# Antibody substitutions against a bacterial thioredoxin-like protein

A glutamate on one of the target's helices sat at the center of this site, hydrogen bonding to the backbone of the antibody's CDR-H3 loop. The target was a bacterial thioredoxin-like fold domain-containing protein, and the binder was an antibody Fv. All the complexes were modeled, and every binding outcome was predicted from them rather than measured.

Target sequence: MQIQIYGTGCAKCTQLSQHAEAAAQALGLEYQIEKISDINAIIDAGIMSTPGLGLNGEVKSTGKVLTVESIKALLQQRPDPFAQIDIRTGGGCC

Starting antibody: VH: EVKLVESGGGLVKPGGSLKLSCAASGFTFSDYYMSWVRQSPEKRLEWVAEVDPKGNEKYYPDTVTGRFTISRDNAKNILYLEMSSLRSEDTAMYYCTRLKKIGTMLRYFAYWGQGTLVTVSA VL: DILLTQSPASLSASVGETVTITCRASENVYKFLAWYQQKQGKSPQLLVYNADKLEEGVPSRFSGSGSDTQFSLKINTLQPEDFGTYYCQHSLEMPRTFGGGTKLEIK

Backbone model:
């Protein structure tokens, strides 16, 4: 699991990094946190408001500090071949 | 043997300034996050500053932000705390600590010096 | 800021007894809690990290448990050197904060 924290090192960026690590560790995941502070890289990722959160290179959030629980939920979203099985067992509304 | 020796404490008047030092030995200083933790006369513990191994990333609680500056000299193996605009509530024993790194942001205070006393009094 | 509340504030016990000290967090800190021991006139020493991991060199009569908002430090078969003050501390996020301490005194 690669976790990207986009931002220029502000307090919100630090807090988002802490929440992301706590989420990954609470789930027992192997992870690395990459801090991306280069303004050109932030712009190239399409991030208009920092801090930004990326998971395996995909931007998942911008301009907010997600809670640990919100990040846990994002980490548990799986583009998994078994997703069809999970959908059937999950029986979601709609 | 990991050894941390603080110095530079003393008596200072409110509004004054003081610079604490921590001499480190027994380990590769430049590999470790370092921190300052203080203990009030009422025995309450408060984290007051943290710095990464290279000295580039610095962290503070709101209680000292803008008044305290942590820094390090990796060539001399010395950690510093510059304190300004001191208040009576800054009176404490100041401990130099070496952090135990569990993750990128998850760290605990594994090694502590003996402390240096700072007294802020009129 | 996450507030840590320790109980009891003080505790008297005899050598050989088993005691339990508790720490409650105002917010979920998952397992990211440590325990420290401070003997009279000395600096604190790390005993337990990540709720239940013993720091190297810490006697096995110490054990930590709990998660989320409720944590305990248990000391089996108290020894004379175990008397002092115990603090919990969380590292979920900054600021890193400590509990108010539990003073363990000889009865």
């Amino acid at each position: 699991m690669q976790i990207q924290i986009y931002g220029t090192g502000c307090a919100k960026c630090t807090q988002l990094s802490q929440h992301a690590e706590a989420a990954a560790q609470a789930l027992g995941l192997e992870y690395q946190i990459e801090k991306i502070s280069d303004i050109n890289a932030i712009i190239d990722a399409g991030i208009m408001s920092t801090p930004g959160l990326g998971l395996n290179g995909e931007v998942k959030s911008t301009g907010k500090v997600l809670t640990v629980e919100s990040i846990k939920a994002l980490l548990q979203q799986r583009p998994d071949p078994f997703a069809q099985i999970d959908i059937r067992t999950g029986g979601g509304c709609c | 043997e990991v050894k941390l020796v603080e110095s530079g404490g003393g008596l200072v008047k409110p509004g004054g300034s003081l610079k604490l030092s921590c001499a480190a030995s027994g380990f590769t200083f430049s590999d470790y996050y370092m921190s300052w933790v203080r203990q009030s006369p009422e025995k309450r513990l408060e984290w007051v500053a943290e710095v990464d191994p290279k000295g580039n990333e610095k962290y503070y609680p709101d209680t000292v932000t803008g008044r305290f500056t942590i820094s390090r000299d990796n060539a001399k193996n010395i950690l510093y705390l510059e304190m300004s605009s001191l208040r009576s509530e800054d009176t404490a024993m100041y401990y130099c600590t070496r952090l135990k790194k569990i993750g990128t942001m998850l760290r605990y205070f594994a090694y502590w010096g003996q402390g240096t006393l700072v007294t802020v009094s009129a | 800021d996450i507030l840590l509340t320790q109980s009891p504030a003080s505790l008297s016990a005899s050598v050989g007894e088993t005691v339990t000290i508790t720490c409650r967090a105002s917010e979920n800190v998952y397992k990211f809690l440590a325990w420290y021991q401070q003997k009279q006139g000395k600096s604190p020493q790390l005993l337990v990290y990540n709720a239940d991991k013993l720091e190297e060199g810490v006697p096995s009569r110490f054990s930590g448990s709990g998660s989320d908002t409720q944590f305990s430090l248990k000391i089996n078969t108290l020894q004379p050197e175990d008397f002092g003050t115990y603090y919990c501390q969380h590292s979920l996020e900054m600021p890193r904060t400590f509990g108010g301490g539990t003073k363990l005194e000889i009865k």

Antibody residues are labeled heavy or light and numbered sequentially along each chain.

That glutamate, target Glu21, bonded to the backbone of heavy Thr104, Met105 and Leu106. Heavy Glu57 formed a salt bridge with target Lys35, while the light chain lay across helical residues, including target Gln18, His19, Val68 and Glu69. Each trial modified the best design so far, called the incumbent, and was judged against it.

## Trial 1: Phenylalanine in place of heavy Thr104

Besides its backbone bond to target Glu21, heavy Thr104 rested against target Ile33, on a strand. Phenylalanine here was predicted to diminish binding sharply. No reliable pose emerged, so contacts could not explain why a ring fared poorly beside a hydrophobic neighbor.

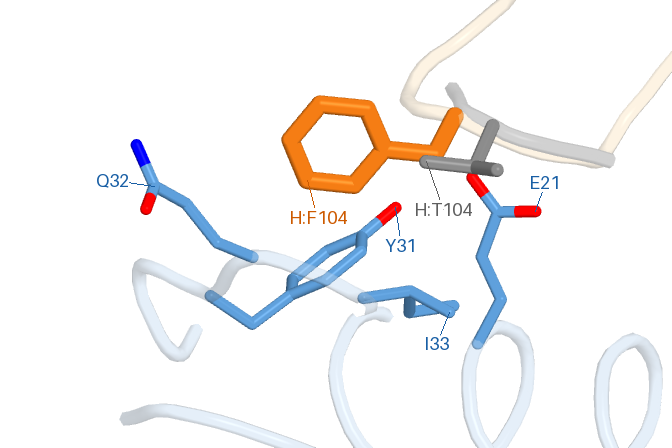
Phenylalanine (orange) in place of heavy Thr104 (gray), with target Glu21, Tyr31, Gln32 and Ile33 in blue. The close-ups each come from a single predicted structure, whose polar contacts are dashed; the text follows the consensus of the predictions, so the two can differ.

## Trial 2: Glycine in place of heavy Thr104

Glycine removed the side chain that had touched target Ile33. Computed binding went far down, and the complex could not be modeled with confidence. Lost packing or a floppier loop may have contributed.

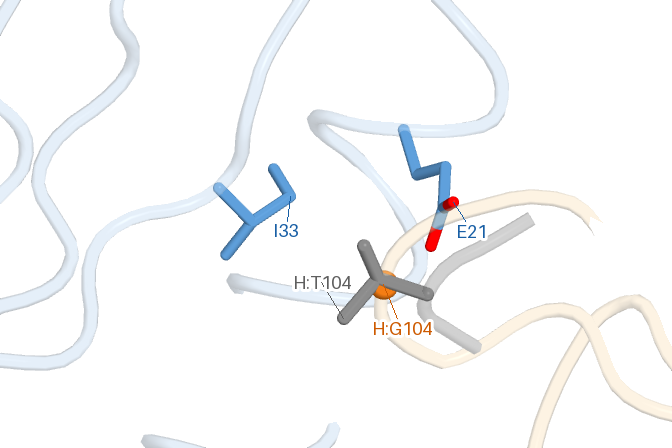
Glycine in place of heavy Thr104, with target Glu21 and Ile33.

## Trial 3: Tryptophan, isoleucine and valine in place of heavy Ile102, Thr104 and Leu106

In CDR-H3, heavy Ile102 had grazed target Gln25, heavy Thr104 had met target Ile33, and heavy Leu106 had lain against target Glu21 and Gln25. With all three replaced, predicted binding was much weaker. The pose was uncertain, and no single substitution could be blamed.

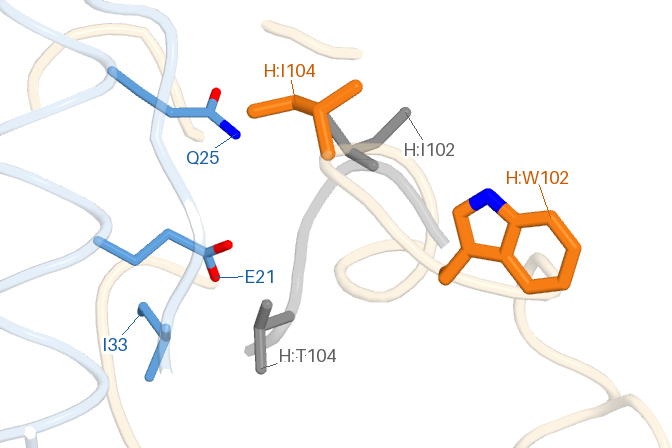
Tryptophan and isoleucine in place of heavy Ile102 and Thr104, overlaid on the earlier pose with target Glu21, Gln25 and Ile33.

## Trial 4: Tyrosine in place of heavy Thr104

The threonine beside target Ile33 gave way to a ring carrying a hydroxyl. This was predicted to boost binding, and the variant became the incumbent. Heavy Tyr104 kept the backbone bond to target Glu21 and the contact with Ile33, and also reached target Ser17. Given phenylalanine's result in the same background, the polar tip may have helped the ring settle there.

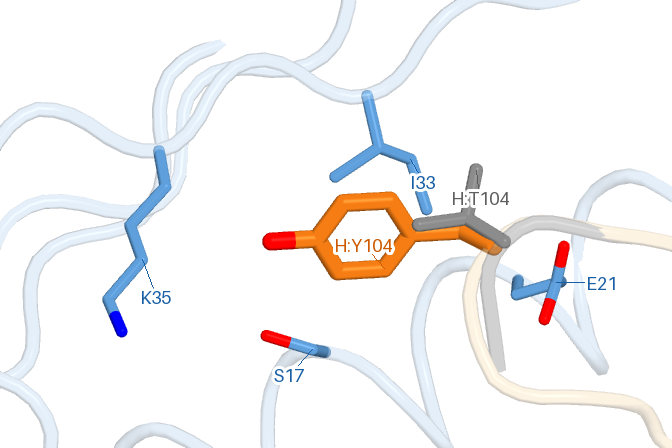
Tyrosine in place of heavy Thr104, with target Ser17, Glu21, Ile33 and Lys35.

## Trial 5: Aspartate in place of light Glu93

Light Glu93, in CDR-L3, leaned on target Gln18 and hydrogen bonded to target His19. Shortening it to aspartate was predicted to be severely damaging. There was no dependable pose, but since the charge was unchanged, insufficient reach toward the histidine was a plausible cause.

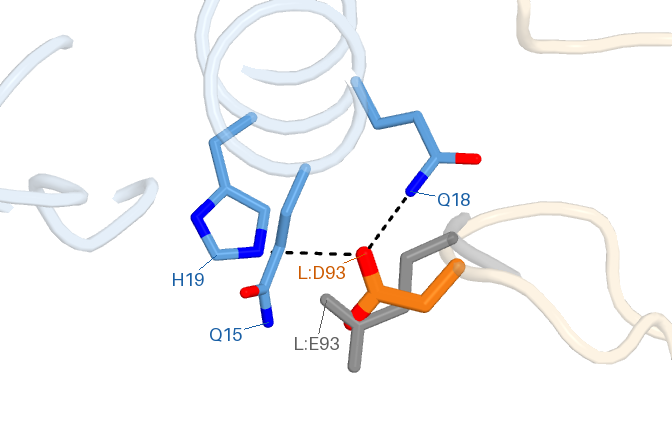
Aspartate in place of light Glu93, with target Gln15, Gln18 and His19.

## Trial 6: Aspartate in place of heavy Tyr104

A short acid replaced the ring that covered target Ser17 and Ile33. Computed binding dropped steeply, and the antibody's placement became uncertain. Negative charge near target Glu21 may have been unfavorable, on top of any lost packing.

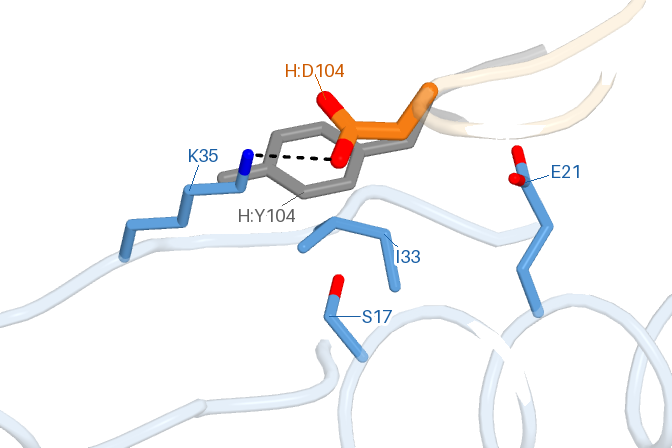
Aspartate in place of heavy Tyr104, with target Ser17, Glu21, Ile33 and Lys35.

## Trial 7: Phenylalanine, tyrosine and asparagine in place of heavy Tyr104, heavy Met105 and light Met94

Heavy Tyr104 had touched target Ser17 and Ile33, and heavy Met105 had touched target Ser17 and Gln18. Light Met94 had lain against that same glutamine and bonded to it through the backbone. Together, the substitutions were predicted to be highly advantageous, and all three were carried forward.

Heavy Phe104 lay along target Tyr31, Gln32 and Ile33, while heavy Tyr105 spanned target Ser17, Gln18 and Ile33. Both kept their backbone bonds to target Glu21. Light Asn94 retained the backbone bond to target Gln18 and exchanged packing for a side-chain hydrogen bond.

Broader coverage of helix and strand, plus a pairing of amides, probably helped, although no substitution was isolated. The contrast with trial 1 suggested that phenylalanine's effect depended on its neighbors.

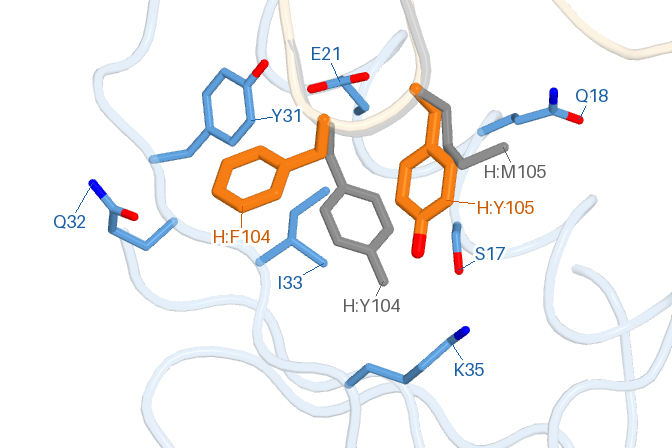
Phenylalanine and tyrosine in place of heavy Tyr104 and Met105, with target Ser17, Gln18, Glu21, Tyr31, Gln32 and Ile33.

## Trial 8: Phenylalanine in place of heavy Leu106

Heavy Leu106 rested on target Glu21 and Gln25, its backbone bonded to the glutamate. Phenylalanine made predicted binding far weaker. The ring additionally reached target Ala22, and heavy Phe104 and Tyr105 gained packing against target Glu21, but the backbone bond from position 106 disappeared. The extra bulk probably shifted the loop, at a cost the added packing could not repay.

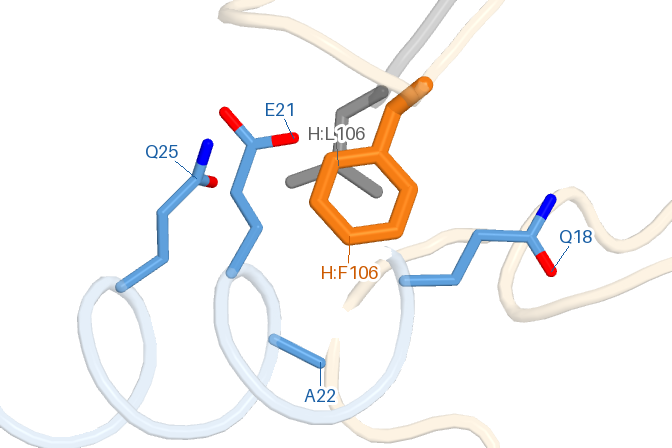
Phenylalanine in place of heavy Leu106, with target Gln18, Glu21, Ala22 and Gln25.

## Trial 9: Arginines in place of heavy Tyr59 and Tyr105, asparagine in place of light Tyr30

Heavy Tyr59, in CDR-H2, touched target Thr14, and heavy Tyr105 bridged helix and strand. Light Tyr30, in CDR-L1, met target Ala26 and Val68 and hydrogen bonded to Glu69. Replacing all three was predicted to diminish binding greatly. No trustworthy pose remained, so lost aromatic packing was only a possible explanation.

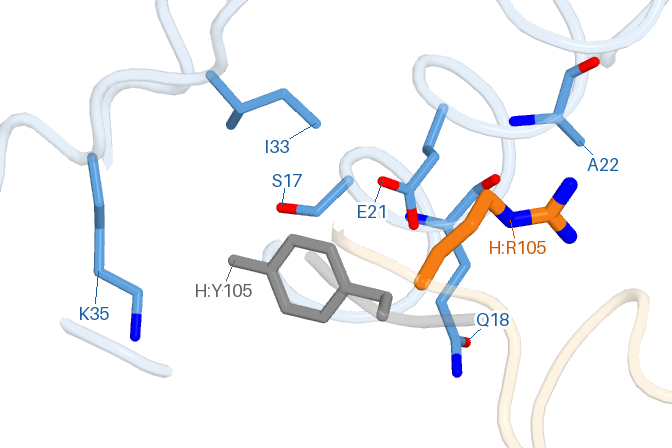
Arginine in place of heavy Tyr105, overlaid on the earlier pose with target Ser17, Gln18, Glu21 and Ile33.

## Trial 10: Isoleucine in place of heavy Leu106

The leucine against target Glu21 and Gln25 was exchanged for its isomer. The substitution was predicted to be tolerated, with little change, and the incumbent kept leucine. Isoleucine preserved both the packing and the backbone bond, suggesting that branching mattered little at this size.

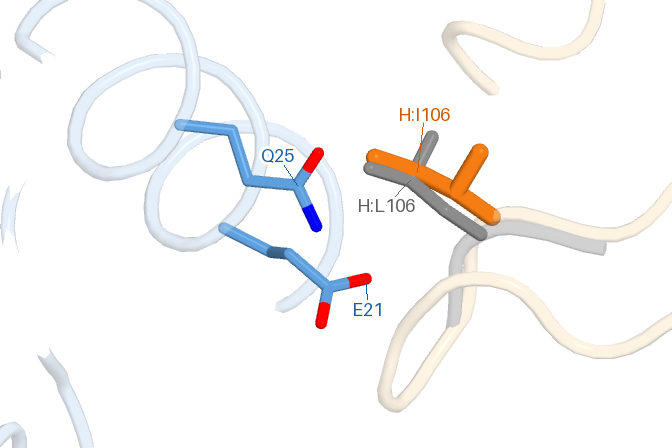
Isoleucine in place of heavy Leu106, with target Glu21 and Gln25.

## Trial 11: Glutamate in place of light Asn94

Light Asn94 bonded to target Gln18 through both backbone and side chain. With glutamate there, computed binding went down markedly. Only the backbone bond survived. Glutamate is longer, charged and normally unable to donate a side-chain hydrogen bond, any of which could have spoiled the pairing.

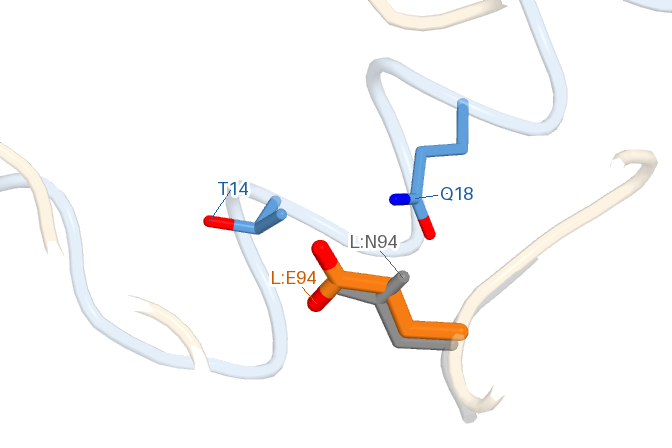
Glutamate in place of light Asn94, with target Thr14 and Gln18.

## Trial 12: Arginine, glycine and phenylalanine in place of heavy Tyr105, light Asn28 and light Leu92

Heavy Tyr105 covered target Ser17, Gln18 and Ile33. Light Asn28 only brushed target Glu69, and light Leu92 skimmed target Gln18, Ala22 and Val68. The combination was predicted to be very damaging and yielded no convincing pose. Arginine at heavy 105, shared with trial 9, was a suspect but was never tested alone.

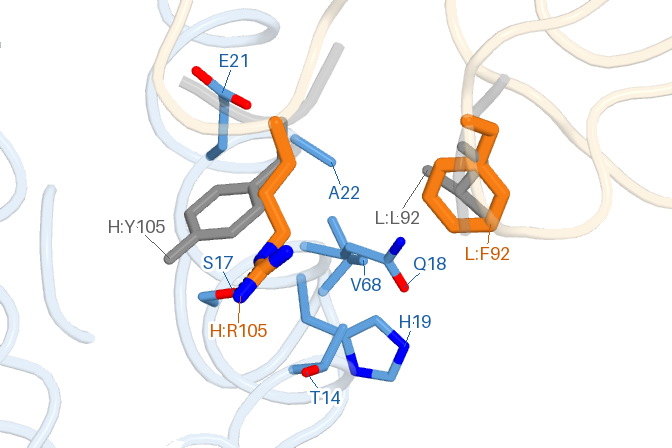
Arginine and phenylalanine in place of heavy Tyr105 and light Leu92, with target Ser17, Gln18, Glu21, Ala22 and Val68.

## Trial 13: Valine, phenylalanine and tyrosine in place of heavy Tyr59, light Tyr30 and light Phe32

Heavy Tyr59 had contacted target Thr14, light Tyr30 had bonded to target Glu69, and light Phe32 had covered target Ala22 and Gln25. Predicted binding was much weaker after these substitutions.

Heavy Val59 made no lasting contact, and light Phe30 touched target Val68 and Glu69 without the hydrogen bond. Light Tyr32 gained a bond to the backbone of target Ala22 but left Gln25. The losses may together have outweighed that new bond.

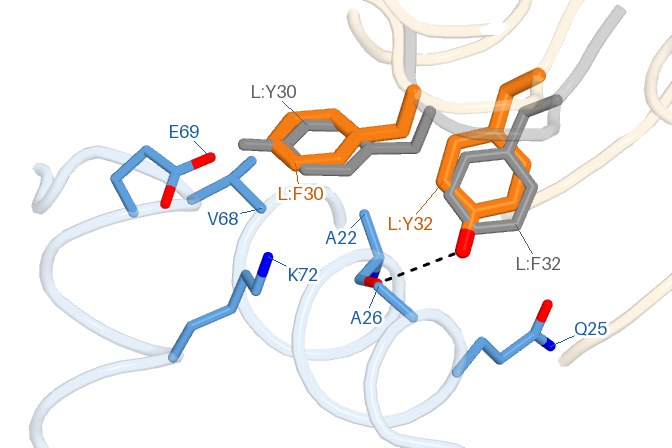
Phenylalanine and tyrosine in place of light Tyr30 and Phe32, with target Ala22, Gln25, Ala26, Val68 and Glu69.

## Trial 14: Tryptophan, proline and tyrosine in place of heavy Phe104, heavy Leu106 and light Asn28

Heavy Phe104 lay along the target strand, heavy Leu106 engaged target Glu21 and Gln25, and light Asn28 scarcely reached target Glu69. Computed binding fell a long way with this set.

Heavy Trp104 bonded to the backbone of target Ile33, but heavy Pro106 and light Tyr28 held no steady contact. Elsewhere, heavy Tyr59 gained a hydrogen bond to target Thr14 and heavy Arg107 a salt bridge with target Glu21, while heavy Tyr105 lost target Ile33 and light Asn94 lost its side-chain bond. Proline, having no backbone NH to offer the glutamate, was a likely contributor.

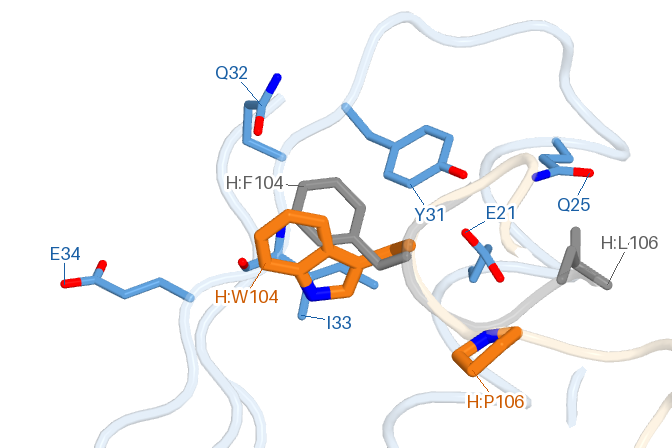
Tryptophan and proline in place of heavy Phe104 and Leu106, with target Glu21, Gln25, Tyr31, Gln32 and Ile33.

## Trial 15: Aspartate in place of heavy Gly103

Heavy Gly103 made only glancing contact with target Glu21, Gln25 and Tyr31. Aspartate was predicted to diminish binding drastically, leaving the pose unresolved. Crowding, charge repulsion or a loop shape that required glycine could each have been responsible.

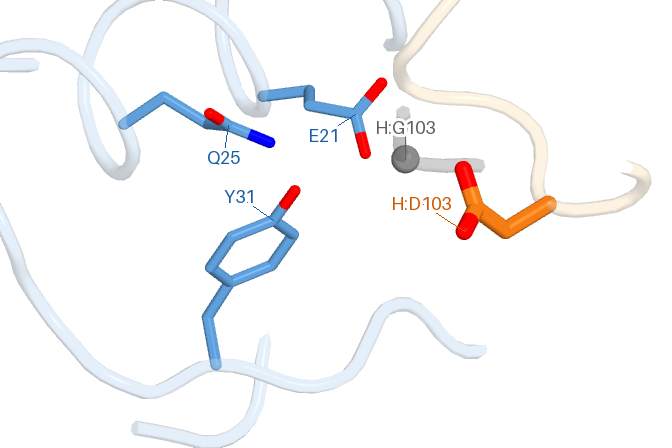
Aspartate in place of heavy Gly103, overlaid on the earlier pose with target Glu21, Gln25 and Tyr31.

## Trial 16: Isoleucine, valine and glutamine in place of heavy Tyr59, heavy Phe104 and light Glu93

Heavy Tyr59 had met target Thr14, heavy Phe104 the strand, and light Glu93 target Gln18 and His19. Predicted binding came out far weaker. Heavy Ile59 lost steady contact, heavy Val104 kept its backbone bond but touched only Ile33 on the target strand, and light Gln93 bonded to target His19 without resting on Gln18. Thinner packing across these sites was a likely cause.

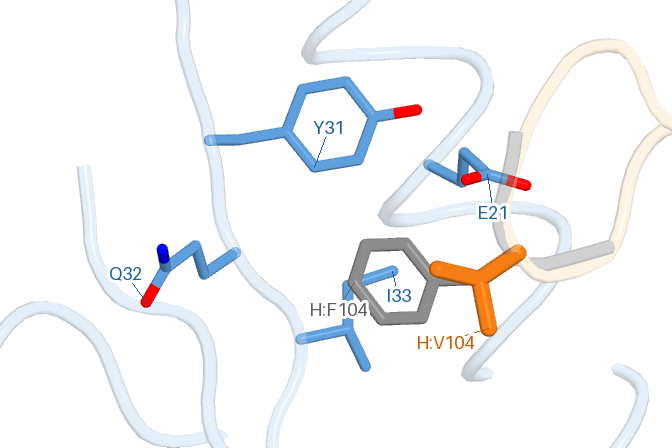
Valine in place of heavy Phe104, with target Glu21, Tyr31, Gln32 and Ile33.

## Trial 17: Glutamine in place of heavy Phe104

A flexible amide replaced the ring lying on target Tyr31, Gln32 and Ile33. Computed binding was essentially unchanged, and the incumbent stayed. Heavy Gln104 kept the backbone bond to target Glu21, touched target Ile33 and hydrogen bonded to its backbone. That new bond may have offset the reduced packing, which included light Tyr30 leaving target Ala26.

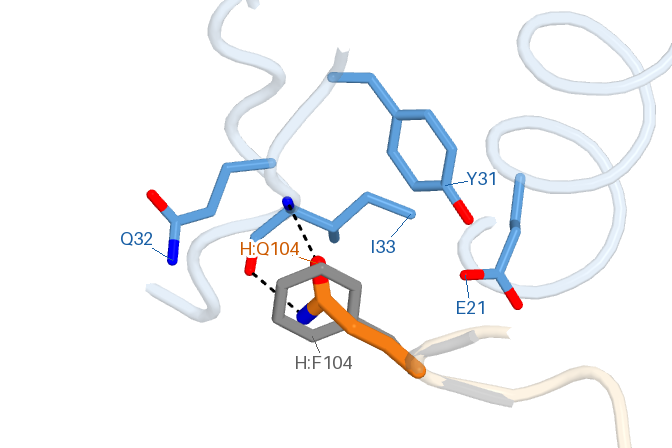
Glutamine in place of heavy Phe104, with target Glu21, Tyr31, Gln32 and Ile33.

## The resulting design

The best design came from trial 7, with phenylalanine in place of heavy Thr104, tyrosine in place of heavy Met105 and asparagine in place of light Met94. Its interface was modeled confidently, and its predicted binding was far stronger than the starting antibody's.

Final antibody: VH: EVKLVESGGGLVKPGGSLKLSCAASGFTFSDYYMSWVRQSPEKRLEWVAEVDPKGNEKYYPDTVTGRFTISRDNAKNILYLEMSSLRSEDTAMYYCTRLKKIGFYLRYFAYWGQGTLVTVSA VL: DILLTQSPASLSASVGETVTITCRASENVYKFLAWYQQKQGKSPQLLVYNADKLEEGVPSRFSGSGSDTQFSLKINTLQPEDFGTYYCQHSLENPRTFGGGTKLEIK

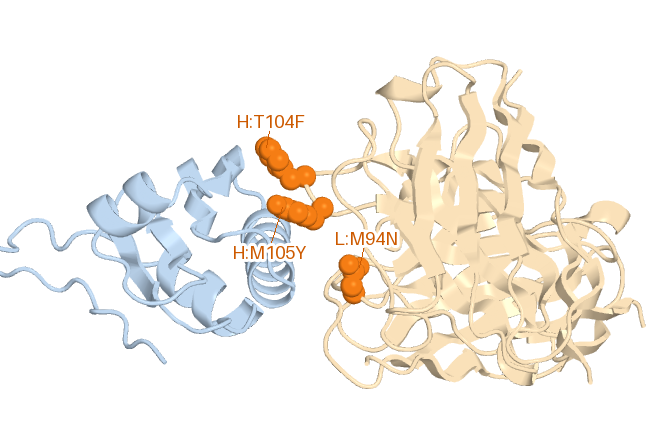
The final complex, with the target pale blue, the antibody pale orange and the substituted side chains as orange spheres.

## What this target wanted from a binder

The predictions favored a CDR-H3 that presented the backbone of heavy 104 to 106 to target Glu21, with glycine at 103, tyrosine at 105 and leucine or isoleucine at 106. In that setting, heavy 104 could engage the strand through either phenylalanine's packing or glutamine's hydrogen bonding, although phenylalanine had fared badly in the starting antibody.

On the light chain, they favored glutamate at 93, reaching target His19, and asparagine at 94, pairing with target Gln18. Heavy Tyr59, light Tyr30 and light Phe32 seemed worth keeping, though they were changed only in combinations. The salt bridge from heavy Glu57 went untested.

The predictions disfavored aspartate at heavy 103 or 104, glycine at heavy 104, phenylalanine and probably proline at heavy 106, a shorter acid at light 93 and glutamate at light 94. Extra contacts did not rescue variants in which heavy 106 lost its backbone bond to target Glu21.